# Nanobody Substitutions Against a Gamma-Glutamylcyclotransferase

Target, gamma-glutamylcyclotransferase from Leptolyngbyaceae: MYPVFVYGTLKPQEAAYEKYCDPFVVSAQPAIMRGELFHLPQGYPAMTVGDRWIRGALLTFRDAAAIARIDHFEDYDPMRPPHANLYQRLRQPVFAITQQPLGTAWVYLMSPQQVCVLGGTRVDNGRWSKQLFPSI

Starting nanobody, numbered sequentially along the chain: QVQLQESGGGLVQPGGSLRLSCAASGSILSFFIMGWYRQTPGNQRELVATINILGYTDYADSLKGRFTISRENAENTVYLQMNSLKPEDTAIYYCKYERRQKGKGEVDYWGQGTQVTVSS

In silico complex, binder last:
């Protein structure tokens, strides 16, 4: 089983879920993770390390092929030098919305430096939605 | 909407070089992946090279070492430098600019294509 925390376009009810997650996901539940959340003017979010609660979903997949598919969507390649990937895939503690521990999950993080370069603006309430953030 | 204009194609002898340009009518910083594809009659378009928003490049295995993709953000242009050209490189070359996420009704942006012909 491969747990992945998603906080942006891969969340249930967001644009990428149906194509990249829904056919393969075993379970999905609301979840939170420690970090800092930004909206990029390019039209998608980025999460960095940090101490705020970020609201997302814990998706669990049956096999590693799902992780490779999400890596492709995120343009993440473990064979690249780290600075050539926009996101890094890391494991971090994940929690239920009640703050009960759920173990660890994969998450795609961006460095704070790269967020600054791309013009990210902080999402203070830790919840990203395409409907709330114009990308035009 | 962003419009793409390819240029730099033409007729060249084997072993020669060409530099293709793909100029965008707007900022290319909003695109996630930009790239070049080529197509011969009766075949699907095949990937030649891509460059991502951070400048990392990727190439079709058979073209590695002969072709170089680059970009110039101030000019809103992506380039394909083609060296050591062979007759099998003859094709229509298309540029493609991709957003990371497409909303309903959004599509990737393609140029109209530029012909490259390699013959003696």
């Amino acid at each position: 089983m491969y747990p992945v925390f998603v906080y942006g376009t891969l969340k249930p009810q967001e644009a990428a879920y149906e194509k990249y997650c829904d056919p393969f996901v075993v379970s999905a539940q609301p979840a939170i993770m420690r970090g800092e959340l930004f909206h990029l003017p390019q039209g998608y979010p980025a999460m960095t390390v940090g101490d705020r609660w970020i609201r997302g979903a814990l998706l669990t997949f049956r096999d590693a092929a799902a992780i490779a598919r999400i890596d492709h969507f995120e343009d993440y390649d473990p064979m690249r030098p780290p600075h050539a990937n926009l996101y890094q895939r890391l494991r971090q503690p994940v929690f239920a919305i009640t703050q009960q521990p759920l173990g660890t999950a994969w998450v795609y993080l961006m460095s704070p430096q790269q967020v600054c370069v791309l013009g990210g603006t902080r999402v203070d309430n830790g919840r990203w939605s395409k409907q709330l953030f114009p990308s035009i | 909407q962003v419009q793409l204009q390819e240029s730099g194609g033409g007729l060249v002898q084997p072993g020669g070089s060409l530099r293709l340009s793909c100029a965008a009518s707007g900022s290319i910083l909003s695109f996630f992946i930009m790239g070049w594809y080529r197509q011969t009659p009766g075949n699907q378009r095949e990937l030649v090279a891509t460059i991502n928003i951070l400048g990392y490049t990727d190439y079709a295995d058979s073209l590695k070492g002969r072709f170089t993709i680059s970009r110039e953000n101030a000019e809103n242009t992506v380039y394909l430098q083609m060296n050591s050209l062979k007759p099998e490189d003859t094709a229509i070359y298309y540029c493609k600019y991709e957003r990371r996420q497409k909303g309903k009704g959004e599509v990737d942006y393609w140029g109209q294509g530029t012909q490259v012909t390699v013959s003696s």

All structures were computed rather than measured, so every effect on binding is a prediction.

## 1. N52G

When N52G was introduced into the starting nanobody, predicted binding declined. The substitution removed a polar side chain from CDR2 and allowed more backbone flexibility. Neither design had a reliable placement on the target, so no contact could explain the decline.

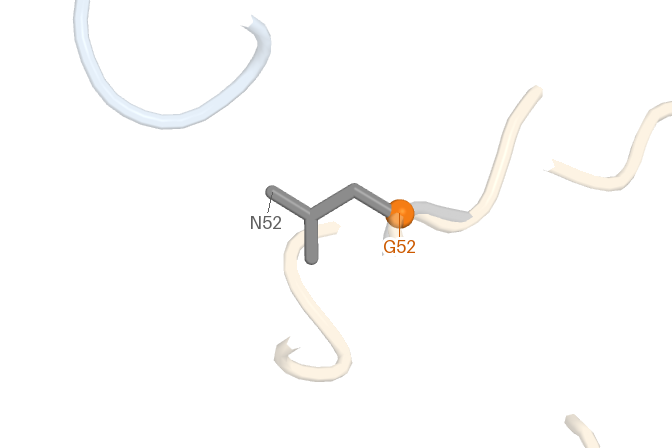
N52G, with the old binder laid onto the new pose (old side chain gray, new orange); target residues, blue in these close-ups, are too distant to appear. The close-ups each come from a single predicted structure, whose polar contacts are dashed; only those that persist from model to model count as bonds in the text.

## 2. N52D

The N52D variant's modeled engagement with the target faded. Aspartate kept asparagine's shape but exchanged its hydrogen-bond donor for a negative charge. With the pose still uncertain, the cause remained open.

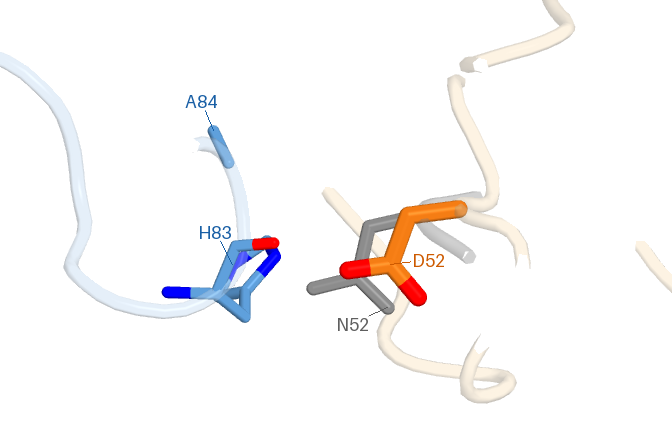
N52D with target His83 and Ala84, the old binder laid onto the new pose.

## 3. Y56I/K102W

Once Y56I/K102W was in the sequence, expected affinity was lower. CDR2 lost an aromatic ring, while CDR3 gained one in place of a positive charge. No dependable pose emerged, and the two effects could not be separated.

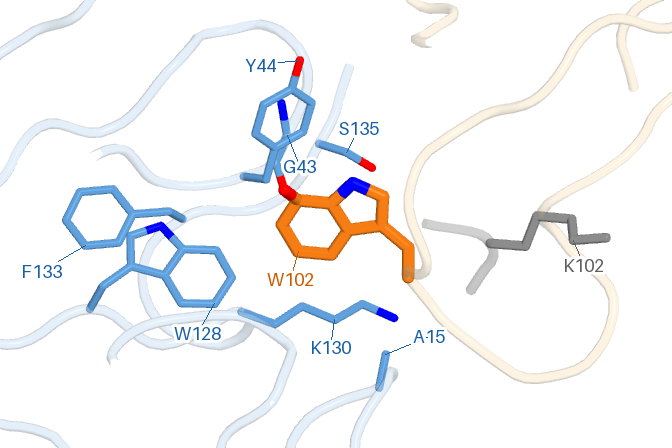
K102W with target residues including Tyr44, Trp128 and Phe133.

## 4. L29S/I53F

The check on L29S/I53F showed predicted affinity going down. A hydrophobic CDR1 residue became small and polar, and a branched CDR2 residue became aromatic. Docking again remained uncertain and offered no explanation, so the starting sequence stayed the current lead.

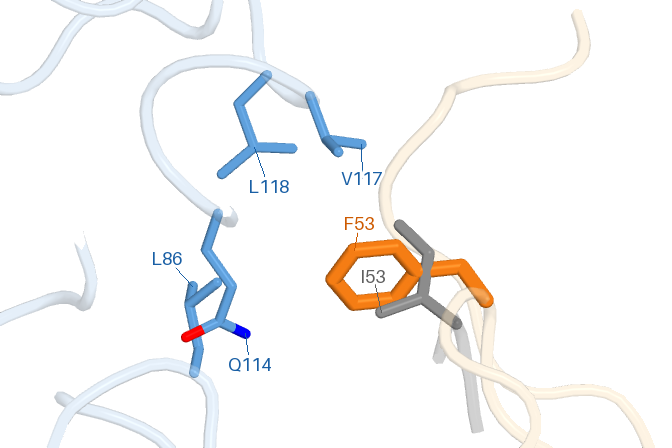
I53F with target Leu86, Gln114, Val117 and Leu118, the old binder laid onto the new pose.

## 5. I33H/R100K

The effect of I33H/R100K was to raise predicted affinity, and this variant became the current lead. A credible pose now appeared. In CDR1, His33 packed against target Asp75 and hydrogen-bonded to it. In CDR3, Lys100 lay against target Tyr44 and Phe73 and formed a salt bridge with Glu74.

Lysine plausibly suited this site because its hydrocarbon stem could rest on aromatic rings while its charged tip reached a carboxylate. Arginine is also positive, so shape may have mattered, but this variant alone could not apportion credit between the substitutions.

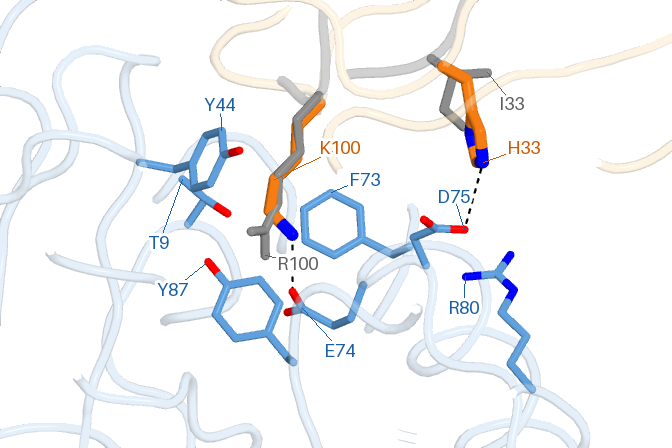
I33H/R100K with target residues including Tyr44, Phe73, Glu74 and Asp75.

## 6. L29T/S30I

Adding L29T/S30I to the current lead weakened predicted binding. In CDR1, Leu29 and Ser30 had only grazed target Gln42. Ile30 did the same, while Thr29 made no lasting contact. Such marginal differences did little to explain the decline.

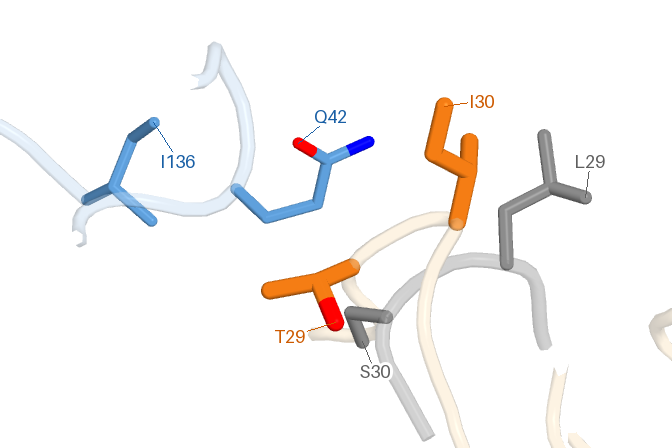
L29T/S30I with target Gln42 and Ile136, the old binder laid onto the new pose.

## 7. K100Y/K102Q

The K100Y/K102Q variant was predicted to engage the target less well, and its pose became unreliable. Tyrosine could not reproduce the salt bridge from Lys100 to target Glu74, whereas the binder's Lys102 had no stable contact to lose. Position 100 was therefore the likelier cause, although both substitutions removed positive charge from CDR3.

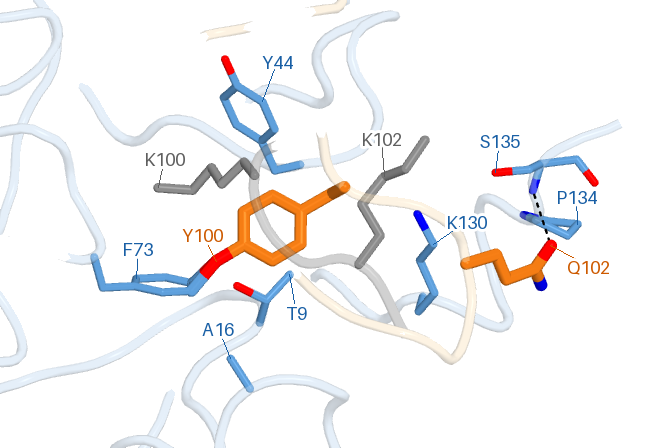
K100Y/K102Q with target residues including Thr9, Tyr44 and Phe73.

## 8. N52Y/L54M

With N52Y/L54M in place, computed affinity was lower and the pose was no longer dependable. In the current lead, Asn52 hydrogen-bonded to target Asp75 and the backbone of Ala84, while Leu54 nestled against target Ala84, Asn85, Leu86 and Gln114. Tyrosine may have been too bulky to bridge those polar partners, or flexible methionine may have fitted less well than branched leucine.

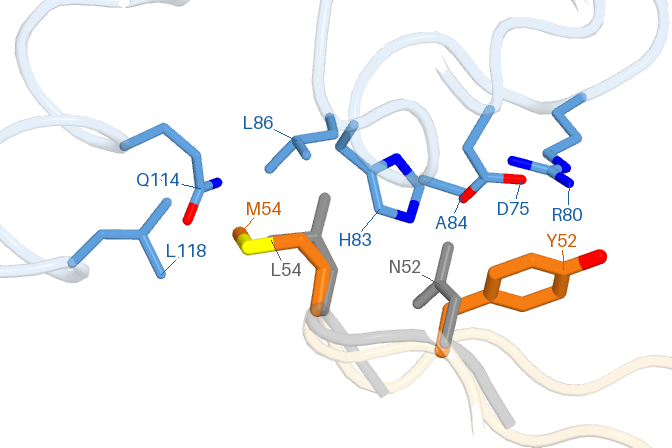
N52Y/L54M with target residues including Asp75, Ala84 and Leu86, the variant laid onto the earlier pose.

## 9. F31Y

For F31Y, the affinity prediction pointed downward. The substitution added only a hydroxyl to a CDR1 ring that had no persistent target contact, yet the variant could not be placed reliably. The contacts did not account for this.

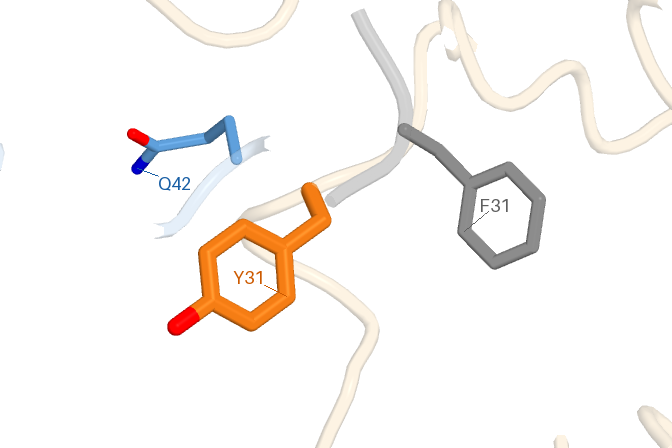
F31Y with target Gln42.

## 10. H33I

H33I left predicted affinity about unchanged. Restoring the original isoleucine removed the hydrogen bond to target Asp75 and left only a glancing contact, so that bond appeared dispensable. Because this variant differed from the start only by R100K, it also pointed to the lysine as the main source of the earlier gain. The current lead kept His33.

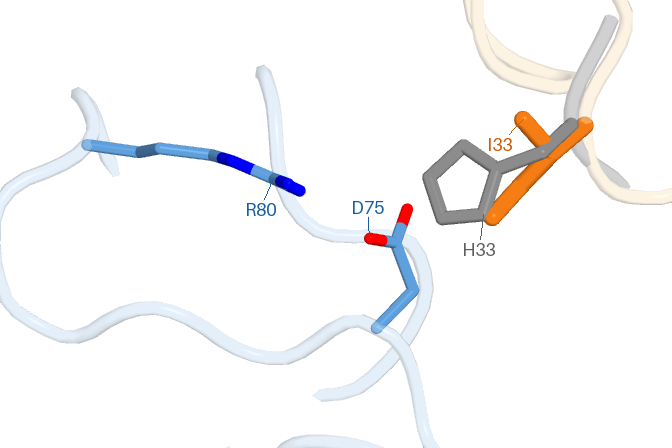
H33I with target Asp75 and Arg80.

## 11. L54N/Y56V

When L54N/Y56V entered the current lead, predicted binding fell sharply and no trustworthy pose remained. Leu54 had covered the target's Ala84–Leu86 stretch and Gln114, and Tyr56 had rested on target Arg80 and Ala84. Polar asparagine and short valine probably supplied too little nonpolar surface for this loop, though their separate costs were unknown.

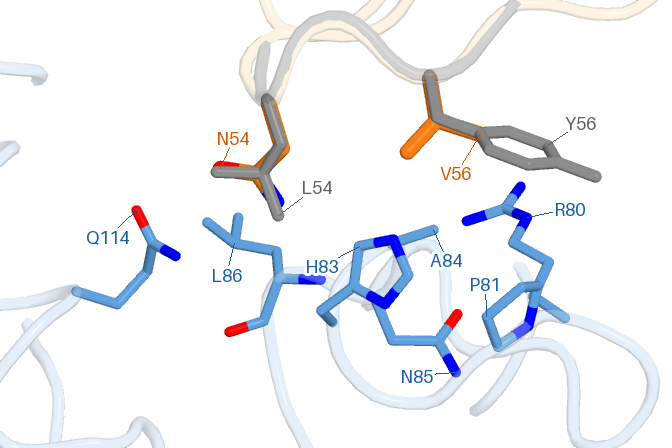
L54N/Y56V with target residues including Arg80, Ala84, Leu86 and Gln114, the variant laid onto the earlier pose.

## 12. S30I/T57P

The S30I/T57P variant's modeled engagement strengthened, making it the current lead. Ile30 merely brushed target Gln42, as serine had, and neither threonine nor proline at CDR2 position 57 held a target contact. The gains lay nearby: the binder's Phe32 now packed against target Tyr44, and its Tyr56 against target Pro81. Proline restricts the backbone and may have steadied the adjacent tyrosine, but this comparison did not isolate either substitution.

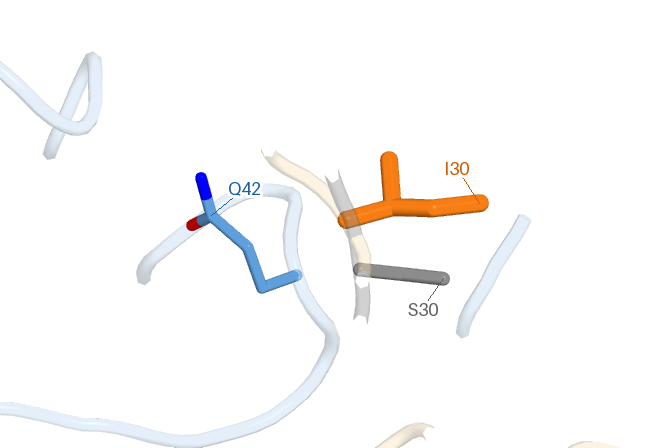
S30I with target Gln42.

## 13. F32P

Once F32P was in the sequence, expected affinity was far lower. The CDR1 ring of Phe32 had spanned target Tyr44, Glu74, Asp75 and Leu86, whereas proline kept no stable contact. The binder's Lys100 also lost its packing on target Tyr44. The large ring seemed to anchor the interface, although proline may additionally have distorted the loop.

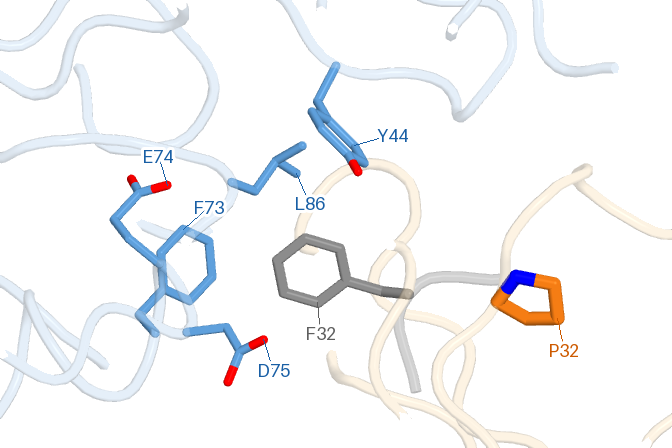
F32P with target Tyr44, Phe73, Glu74, Asp75 and Leu86.

## 14. H33I

Checked in the newer background, H33I again gave an essentially flat affinity prediction. The hydrogen bond to target Asp75 gave way to a faint contact, and the binder's Phe32 no longer packed against target Tyr44. Evidently, not every lost contact carried a noticeable cost. His33 was retained.

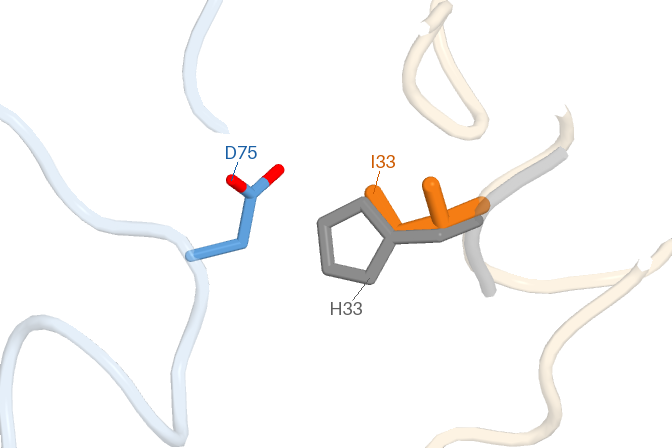
H33I with target Asp75.

## 15. N52S

N52S lowered the nanobody's predicted affinity. Serine scarcely reached target Asp75 and Ala84, both hydrogen-bond partners of Asn52. Elsewhere, binder Leu29 and Ile30 gained packing on target Pro41 and Leu118, respectively, but Phe32 lost target Tyr44, Tyr56 lost Pro81, and Lys100 lost Phe73.

Asparagine's length and donor amide thus appeared to help position the binder. That reading also fitted the poorer results with glycine, aspartate and, alongside L54M, tyrosine.

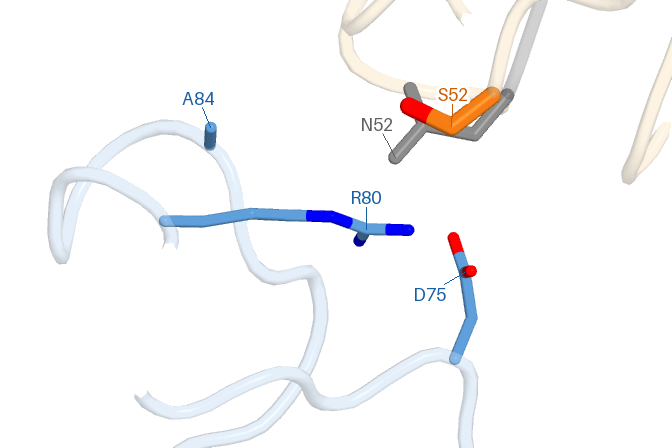
N52S with target Asp75, Arg80 and Ala84.

## 16. L29G/I53E

Introducing L29G/I53E into the current lead greatly reduced predicted binding and left the pose uncertain. Leu29 had been peripheral, but Ile53 had packed against target Leu86 and Leu118. Placing a carboxylate against those leucines was probably costly, although glycine might also have loosened CDR1.

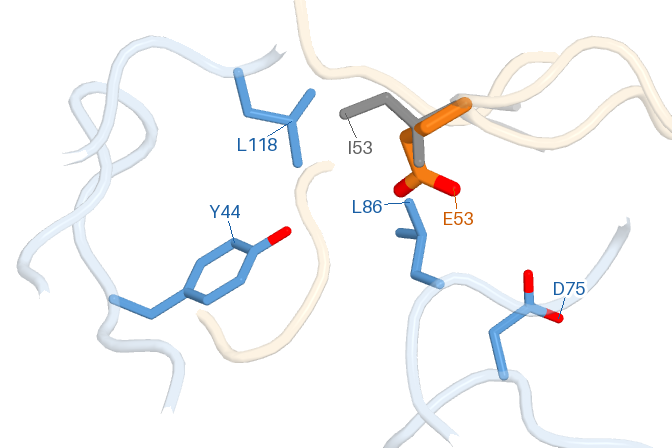
I53E with target Tyr44, Asp75, Leu86 and Leu118.

## 17. L29T

The L29T variant was predicted to engage the target more strongly and became the current lead. Threonine only skimmed target Gln42, as leucine had, but Gln101 in the binder's CDR3 gained packing on target Ala15, suggesting an indirect effect.

This sequence differed from the unfavorable L29T/S30I variant only by T57P. The proline therefore appeared helpful in this background, and the value of the CDR1 substitutions seemed to depend on context.

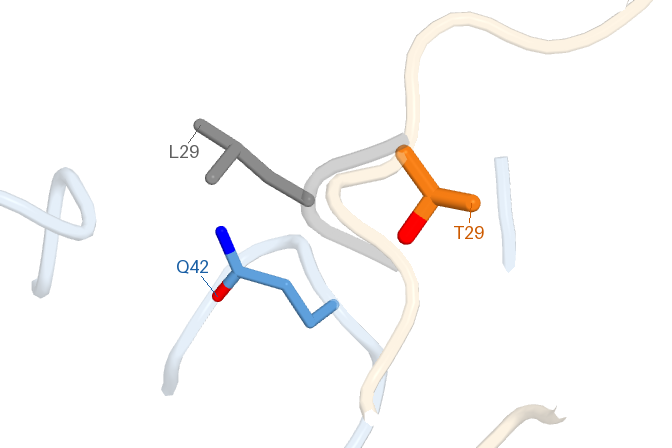
L29T with target Gln42, the old binder laid onto the new pose.

## 18. F32L/Y56G

With F32L/Y56G in the sequence, computed affinity was much lower and no reliable pose survived. Phe32 had packed against target Tyr44, Asp75 and Leu86, and Tyr56 against target Arg80, Pro81 and Ala84. Leucine offered no flat ring and glycine no side chain. Both losses plausibly contributed, but their shares could not be resolved.

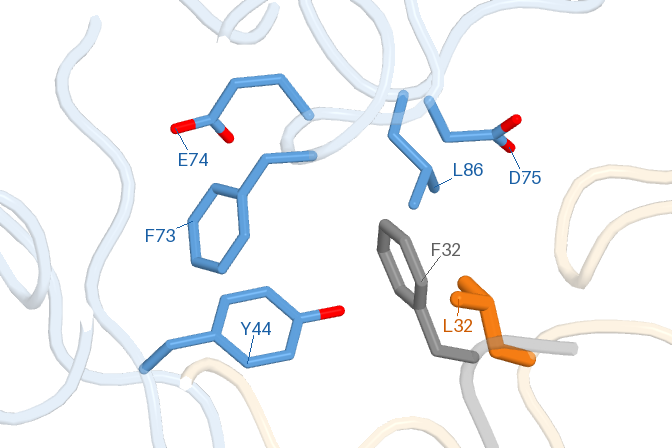
F32L/Y56G with target Tyr44, Phe73, Glu74, Asp75 and Leu86.

## The final design and the target's preferences

The best design was variant 17, carrying L29T/S30I/I33H/T57P/R100K. It had a confidently modeled interface and far better predicted binding than the start.

Final nanobody: QVQLQESGGGLVQPGGSLRLSCAASGSITIFFHMGWYRQTPGNQRELVATINILGYPDYADSLKGRFTISRENAENTVYLQMNSLKPEDTAIYYCKYERKQKGKGEVDYWGQGTQVTVSS

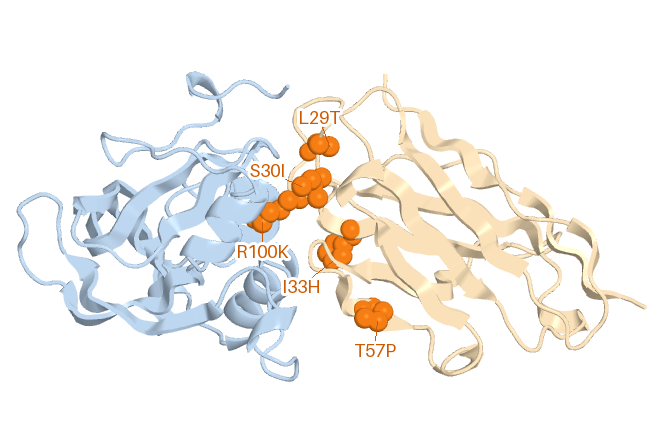
The whole final complex, with the target pale blue, the binder pale orange and side chains that differ from the start as orange spheres.

The predictions favored a lysine at binder position 100, lying across target Tyr44 and Phe73 and pairing with Glu74, and an aromatic ring at 32 against target Tyr44, Asp75 and Leu86. In CDR2, they favored the compact amide of Asn52 between target Asp75 and the Ala84 backbone, branched hydrophobic residues at 53 and 54 against target Leu86, and tyrosine at 56 over target Arg80, Pro81 and Ala84. The evidence for 53, 54 and 56 came only from paired substitutions.

Binder Gln101 extended the interface to target Thr9, Ala15 and Ala16, while position 33 accepted either histidine or isoleucine. Thr29, Ile30 and Pro57 were favored in combination, despite little direct contact. The changes the predictions argued against were removing the positive charge at 100, replacing Asn52, putting polar or charged groups at 53 or 54, adding a hydroxyl to Phe31, and giving up the aromatic rings at 32 and 56.